Side-chain replacements in a nanobody against a polyketide cyclase

The target is a polyketide cyclase from Bacteroidota, or possibly one domain of it. The site combines a stretch of strand, whose backbone offers hydrogen bonds, with largely hydrophobic residues from nearby loops and a helix.

Target sequence: MKKIETSITIEASAEQVWQVLTDFKAYPLWSPTIKHFERQPIEGKRCAVILENPDGFKIKMNPRFLCIDPNRELRWKGELLIPGIFDGEHYFILEQVGEGKVRLIQGELFSGLLIPFCKKLLLTTNHGFELFNKAIKQYVEQKD

The binder is a 112-residue nanobody (VHH), starting as: EVQLVESGGGLVQAGGSLRLSCVASGITVSNNLIAWYRQPPGNERDWVATIMYGVTLYADSVKGRFTVSRDNAKNTLYLQMNSLEPEDTATYYCWDQASDIWGQGTLVTVSS

Predicted complex (target, then binder):
């Protein structure tokens, strides 16, 4: 199992960040990496998600949403092929860190037989998380 | 707009070789996870092989006999099939993971 985890401090409340994070139809307006949710995500259900890494690599996932806990945690898990070959559990966690400041943690747990051979994908995914974090910070703080 | 077109199937004797092609349009084969599947007569589609970021994976049933390669200039994926067995008889499909688009398939028949 491999883990990628990034974080960024956003000058906003957890609620303000959560509203942007869960406005799933608006992602194409600001997100450089998570491009589209096929339908409104519901905890316990699957929803297809379209992803694009900074190097142009495109991925469609049909994850099950594991946690939609307002102002705290958004989490899903899916597979690229069949379960056990290339699985990814994606999460966002919001942590209050001061007045008007929240830490957004974005991570992914990778598992499966393919993972040991995918070092380049892991590196470009990490870069994509950093770009996403900067984009959501900018979008939230500009209040557009 | 995404299209995948397989070719190269046919009748071959056991022990023989065959090379399948998958010509892509609307995507770039080097930027996508692309897989070969096969559907034996009267059965479900089975995974055969995958290429992603230059990494190839194979089902146990074809390891050492089948090889995936690509020609980026022609935007084409290949499946080289060696040491063919009658159990390899199937319609072979290429599949683009990101678009969930399948080709029309190309039939491979391996006679004993």
């Amino acid at each position: 199992m491999k883990k990628i985890e990034t974080s960024i401090t956003i000058e906003a409340s957890a609620e303000q960040v959560w509203q942007v994070l869960t406005d799933f139809k608006a992602y194409p307006l600001w997100s450089p990496t998570i491009k589209h949710f096929e339908r409104q995500p519901i905890e316990g259900k699957r929803c297809a998600v379209i992803l694009e890494n900074p190097d142009g690599f495109k991925i469609k996932m049909n994850p099950r949403f594991l946690c939609i806990d307002p102002n705290r945690e958004l989490r899903w898990k899916g597979e690229l092929l069949i379960p056990g070959i290339f699985d990814g559990e994606h999460y966002f966690i919001l942590e209050q860190v001061g007045e008007g400041k929240v830490r957004l943690i974005q991570g992914e747990l990778f598992s499966g037989l393919l993972i040991p051979f995918c070092k380049k994908l892991l590196l470009t995914t990490n870069h994509g998380f950093e770009l996403f974090n900067k984009a959501i910070k900018q979008y939230v703080e500009q209040k557009d | 707009e995404v299209q995948l077109v397989e070719s190269g199937g046919g009748l071959v004797q056991a022990g023989g070789s065959l090379r399948l092609s998958c010509v892509a349009s609307g995507i770039t084969v080097s930027n996508n996870l692309i897989a070969w599947y096969r559907q034996p007569p009267g059965n479900e589609r089975d995974w055969v092989a995958t290429i992603m970021y230059g990494v190839t994976l194979y089902a146990d049933s074809v390891k050492g006999r089948f090889t995936v390669s690509r020609d980026n200039a022609k935007n084409t994926l290949y499946l080289q099939m060696n040491s063919l067995e009658p159990e390899d008889t199937a319609t072979y499909y290429c599949w683009d993971q990101a678009s969930d688009i399948w080709g029309q398939g190309t039939l491979v028949t391996v006679s004993s």

Residues are numbered sequentially along each chain, without an antibody numbering scheme. All structures and effects on binding are computed, and none has been tested by experiment. Each trial alters the template, meaning the best design so far.

Trial 1. Q: Binder V55, in CDR2, rests against target F117. Is the V55S variant predicted to bind better or worse than the template? A: Neither; it is about the same, and the template stays. Serine forms a hydrogen bond to the backbone of target F117, which may make up for the lost hydrophobic contact.

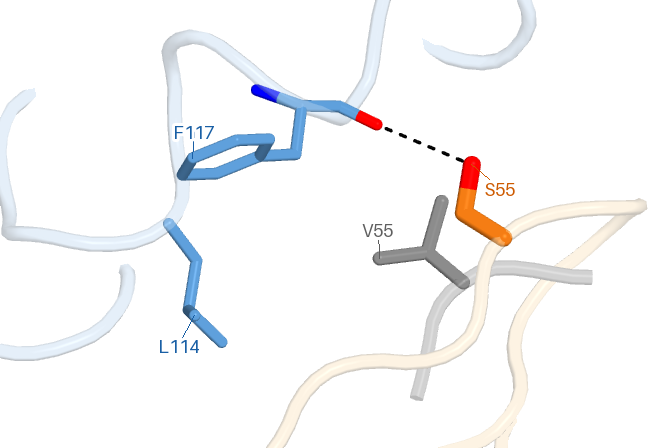
V55S beside target L114 and F117, with the old side chain gray, the new one orange and target residues blue. Dashes in these pictures mark polar contacts in a single prediction; the discussion ignores those that don't recur across predictions.

Trial 2. Q: In CDR1, binder S30 grazes target F57, and binder L33 lies against target L80 and L81. With S30G and L33F, would the complex be more or less stable? A: About equally stable in the model, so neither is kept. Both new residues meet the same partners as before, suggesting that the larger ring adds little to what leucine supplies.

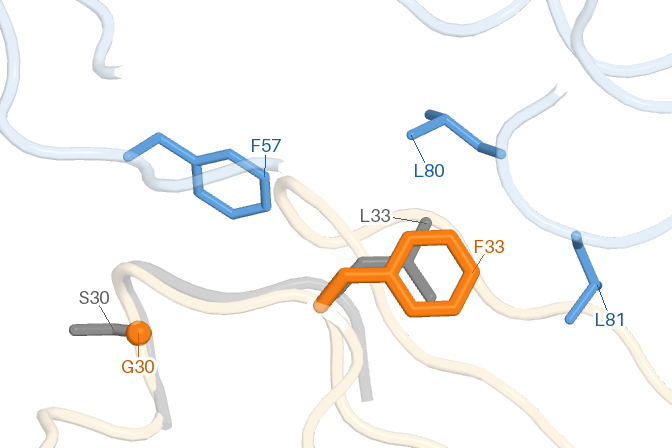
S30G and L33F with target F57, L80 and L81.

Trial 3. Q: Binder N31, in CDR1, touches target G56 and shares a backbone-to-backbone hydrogen bond with target K58. True or false: the N31L variant and the template bind about equally? A: False; the variant is predicted to bind better and becomes the template. Leucine keeps both interactions and also reaches target F57, so burying nonpolar surface against that ring probably explains the gain.

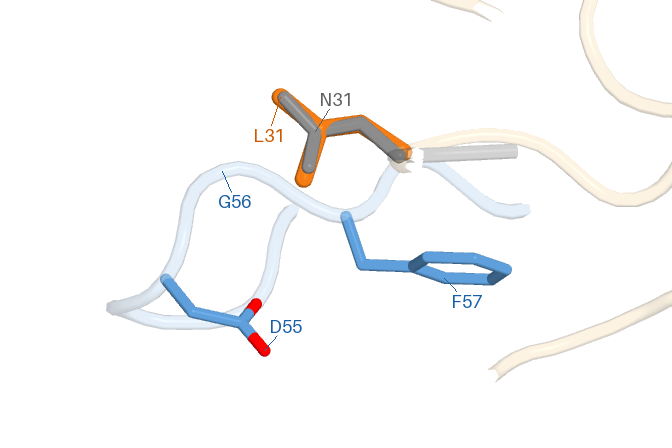
N31L with target D55, G56 and F57.

Trial 4. Q: Binder Q97, in CDR3, hydrogen-bonds to the backbone of target K60. Does Q97F lose or gain affinity? A: It loses a great deal of predicted affinity and is dropped. The variant cannot be placed reliably on the target. Phenylalanine has no group to form that bond, and its ring may be too bulky.

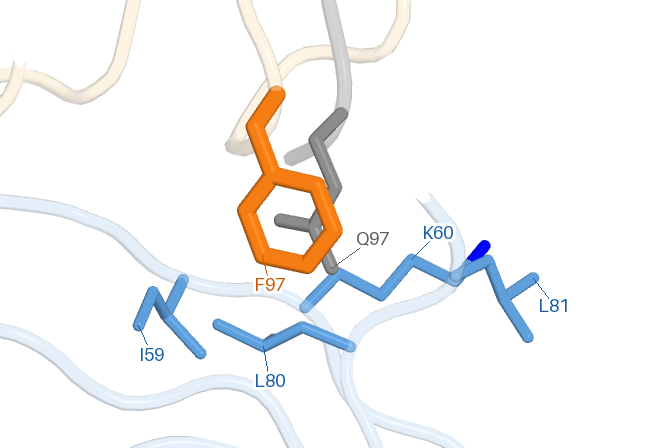
Q97F with target I59, K60, L80 and L81.

Trial 5. Q: Binder L31 contacts target G56 and F57, with a backbone hydrogen bond to target K58. Would L31I bind better or worse? A: Worse; predicted binding drops, and leucine stays. Isoleucine retains only the contact with target F57, and binder Y53 loses a hydrogen bond to target N53. Branching next to the backbone may shift the loop away from the strand.

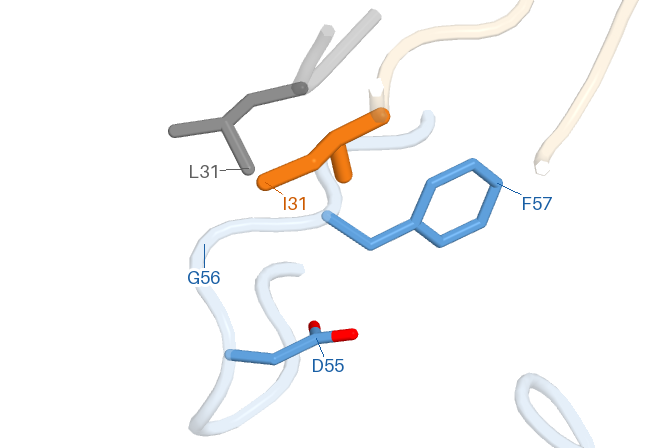
L31I with target D55, G56 and F57.

Trial 6. Q: Binder Y53, in CDR2, hydrogen-bonds to target N53 and D55 and nestles against target D55, F57, K120 and L121. Binder A98, in CDR3, touches target K58 and I59. Would Y53G with A98T make the complex more or less stable? A: Less stable, by prediction, so the template stands. No dependable binding geometry emerges. Removing the well-connected tyrosine is a plausible cause, though the threonine may contribute.

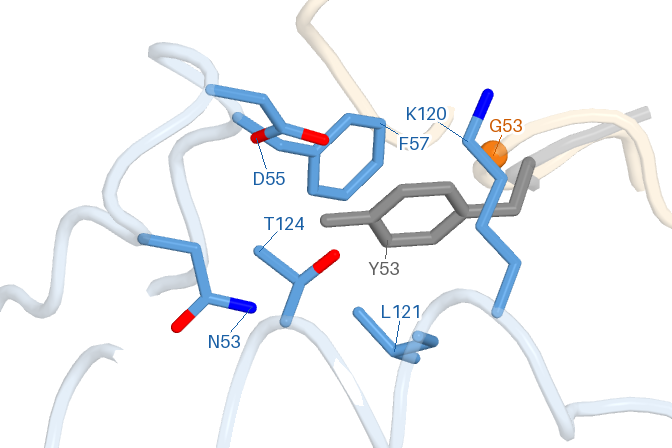
Y53G with target N53, D55, F57, K120, L121 and T124.

Trial 7. Q: Y53N replaces the same tyrosine, while L57V shortens a CDR2 leucine lying against target L114. True or false: this variant and the template bind about equally? A: False; it is predicted to bind far worse and is set aside. Its placement is uncertain. Asparagine can form hydrogen bonds but probably lacks the ring's reach and surface, although the two effects cannot be separated.

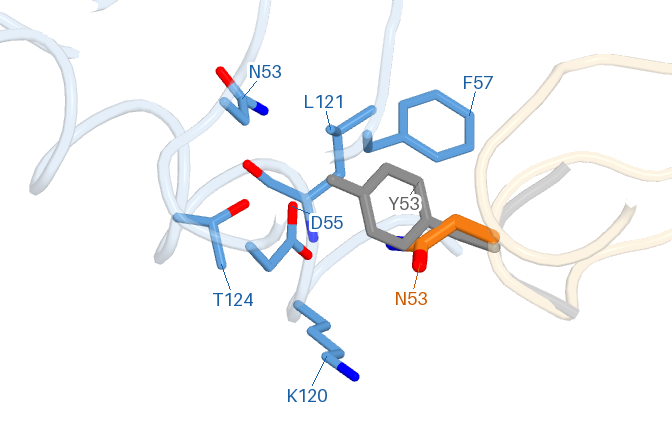
Binder Y53N with target N53, D55, F57, K120, L121 and T124.

Trial 8. Q: Q97I replaces the binder glutamine that bonds to the backbone of target K60. Is affinity lost or gained? A: Predicted affinity falls sharply, and glutamine stays. The model settles on no trustworthy arrangement. Isoleucine is smaller than phenylalanine but also nonpolar, which points to the missing hydrogen bond as a shared problem.

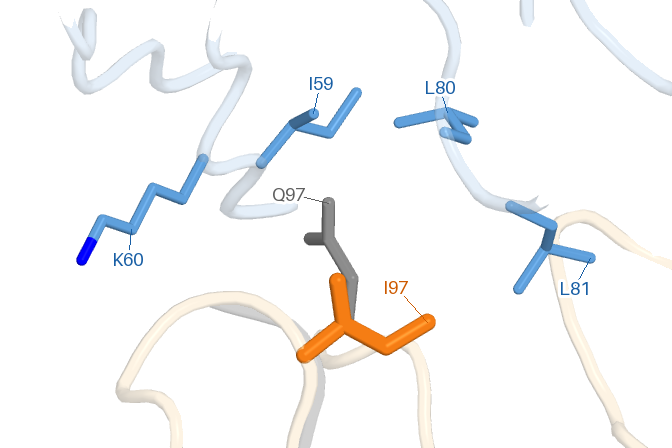
Q97I, laid onto the earlier design's pose, with target I59, K60, L80 and L81.

Trial 9. Q: Binder Y53 spans target N53, D55, F57, K120 and L121, and binder L57 meets target L114. Does Y53R with L57V bind better or worse? A: Far worse in the prediction, so neither is adopted. The new contacts cannot be assigned with confidence. Arginine might seem suited to target D55, yet it may fill the tyrosine's space poorly; L57V could also share the blame.

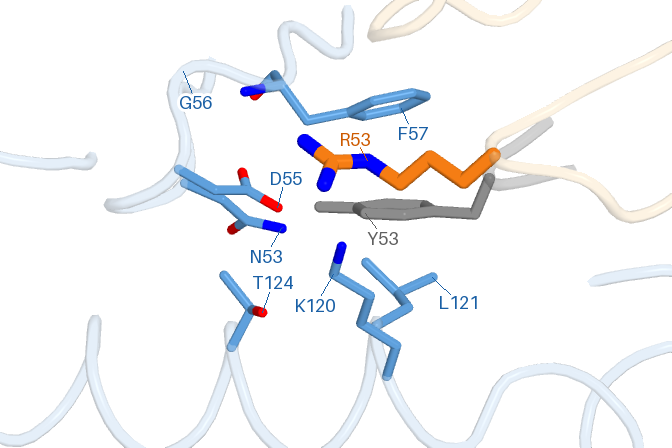
Y53R, laid onto the earlier design's pose, with target N53, D55, G56, F57, K120, L121 and T124.

Trial 10. Q: Binder N32, in CDR1, only brushes target F57 and K58. Would N32H make the complex more or less stable? A: More stable, as modeled, and it joins the template. Histidine settles against target K58, and binder M52 gains contact with target L121. The ring probably fills space that asparagine leaves open.

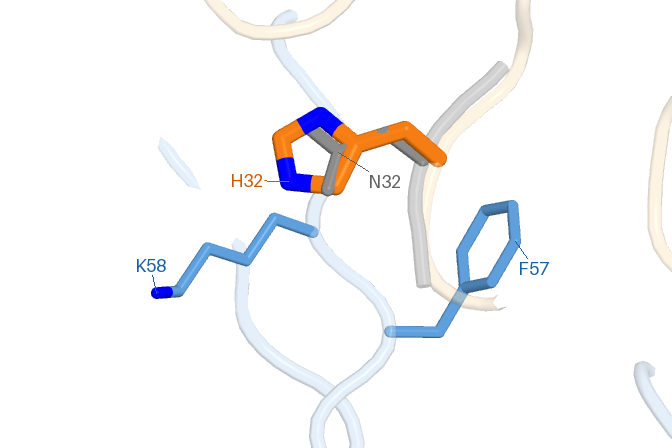
N32H with target F57 and K58.

Trial 11. Q: In CDR2, binder G54 has no consistent target contact, while binder L57 touches target I85 and L114. True or false: G54D with L57A leaves binding about equal? A: False; predicted binding improves, and both are carried forward. Aspartate finds no steady partner, alanine keeps only target L114, and binder V55 gains target C118. A smaller side chain may let the loop sit closer, but neither replacement is tested alone.

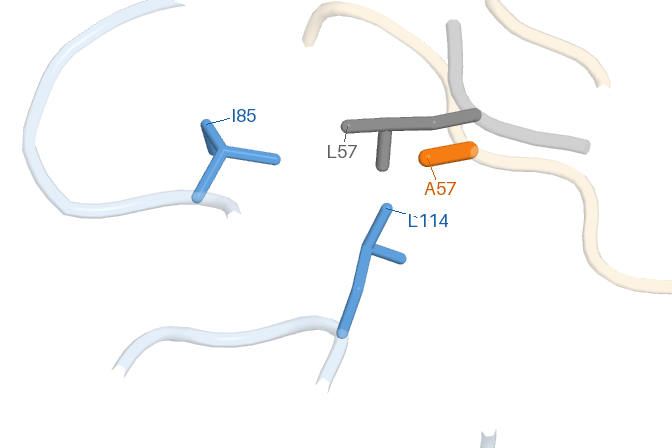
L57A with target I85 and L114.

Trial 12. Q: Binder T28, in CDR1, makes no lasting contact, and binder Q97 now bonds to the backbones of target K60 and L80. Does T28K with Q97N lose or gain affinity? A: It gains predicted affinity, and both enter the template. The lysine has no regular partner. Asparagine gives up the bond to target L80, but keeps that to target K60 and lies against it. Binder Y53 regains its bond to target N53, while binder H32 loses its packing with target K58. The shorter amide may fit more snugly, though the credit belongs to the pair.

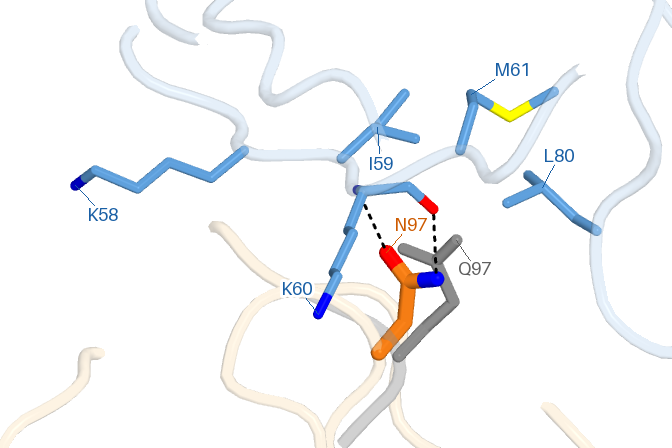
Q97N with target K58, I59, K60, M61 and L80.

Trial 13. Q: Binder Y53 holds its two hydrogen bonds and its packing around target F57, and binder N97 engages target K60. Would Y53S with N97Y bind better or worse? A: Much worse; computed binding drops steeply, and the template is unchanged. No reliable complex is obtained. Shrinking one residue and enlarging the other probably disturbs two anchors, in unknown proportions.

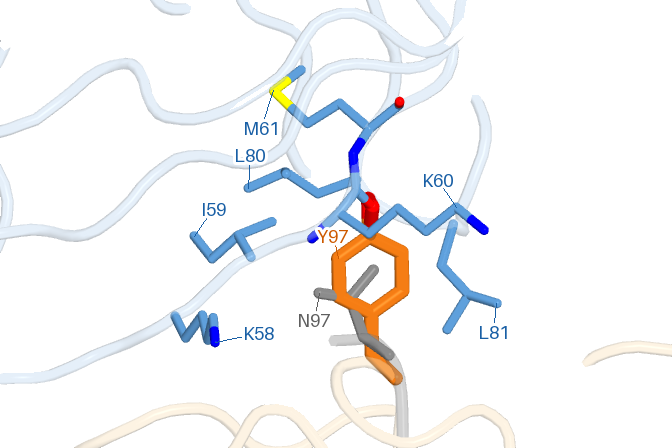
N97Y with target K58, I59, K60, M61, L80 and L81.

Trial 14. Q: Binder D100, in CDR3, just reaches target K60. Would D100E make the complex more or less stable? A: About equally stable by prediction, so aspartate stays. The longer glutamate rests against target K60 and forms a salt bridge with it. The cost of desolvating and ordering two flexible charged side chains may cancel the benefit.

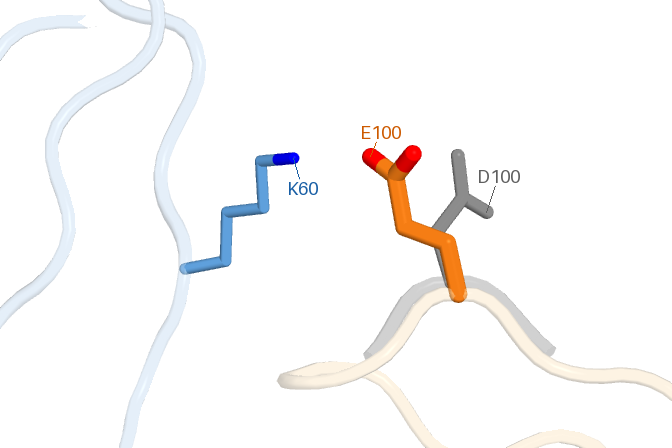
D100E with target K60.

Trial 15. Q: Binder N97 touches target K60 and bonds to its backbone. True or false: the N97K variant and the template bind about equally? A: False; it is predicted to bind far worse and is discarded. Lysine keeps the hydrogen bond and contacts target I59 and L80, which binder L33 and M52, respectively, now also touch. These contacts do not explain the loss. Placing a positive charge among nonpolar residues, near target K58 and K60, is one possible cause.

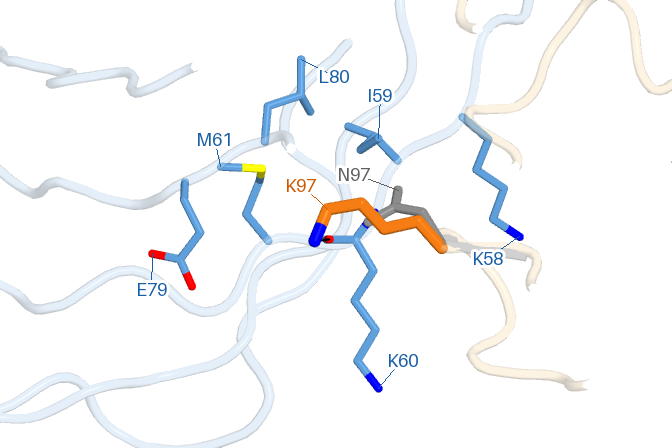
N97K with target K58, I59, K60, M61, E79 and L80.

Trial 16. Q: Binder L31 lies against target G56 and F57 and bonds to the backbone of target K58, while binder A57 touches target L114. Does L31V with A57L lose or gain affinity? A: It loses heavily in predicted affinity, and the template stays. Its position on the target is unresolved. Valine branches next to the backbone as isoleucine does, and restoring leucine may undo part of trial 11, so either could contribute.

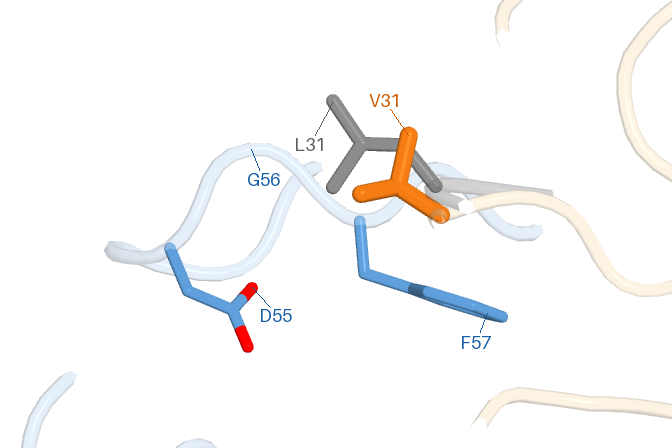
L31V, laid onto the earlier design's pose, with target D55, G56 and F57.

The best design is the template from trial 12, carrying T28K, N31L, N32H, G54D, L57A and Q97N. It is predicted to bind far better than the start, and its interface is modeled with confidence.

Final sequence: EVQLVESGGGLVQAGGSLRLSCVASGIKVSLHLIAWYRQPPGNERDWVATIMYDVTAYADSVKGRFTVSRDNAKNTLYLQMNSLEPEDTATYYCWDNASDIWGQGTLVTVSS

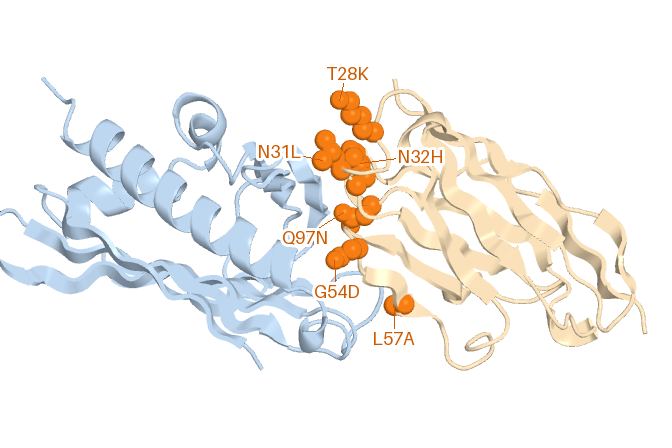
The whole final complex, with the target pale blue, the binder pale orange and side chains that differ from the start as orange spheres.

The predictions favor a binder built around positions 31, 53 and 97. Leucine at 31 covers target G56 and F57 while its backbone pairs with target K58. Tyrosine at 53 combines hydrogen bonds to target N53 and D55 with packing against target F57 and the helix; every variant lacking it fares worse, though each carries a second replacement. At 97, they favor a neutral amide that bonds to the backbone of target K60.

Around these, histidine is preferred to asparagine at binder position 32, and alanine at 57 does well alongside aspartate at 54. Binder L33, W47 and T50 cover target L80 and L81, while binder M52, V55 and A57 meet the hydrophobic surface around target F86, L114 and F117. The predictions argue against beta-branched residues at 31, giving up the tyrosine at 53, and aromatic, aliphatic or positively charged side chains at 97.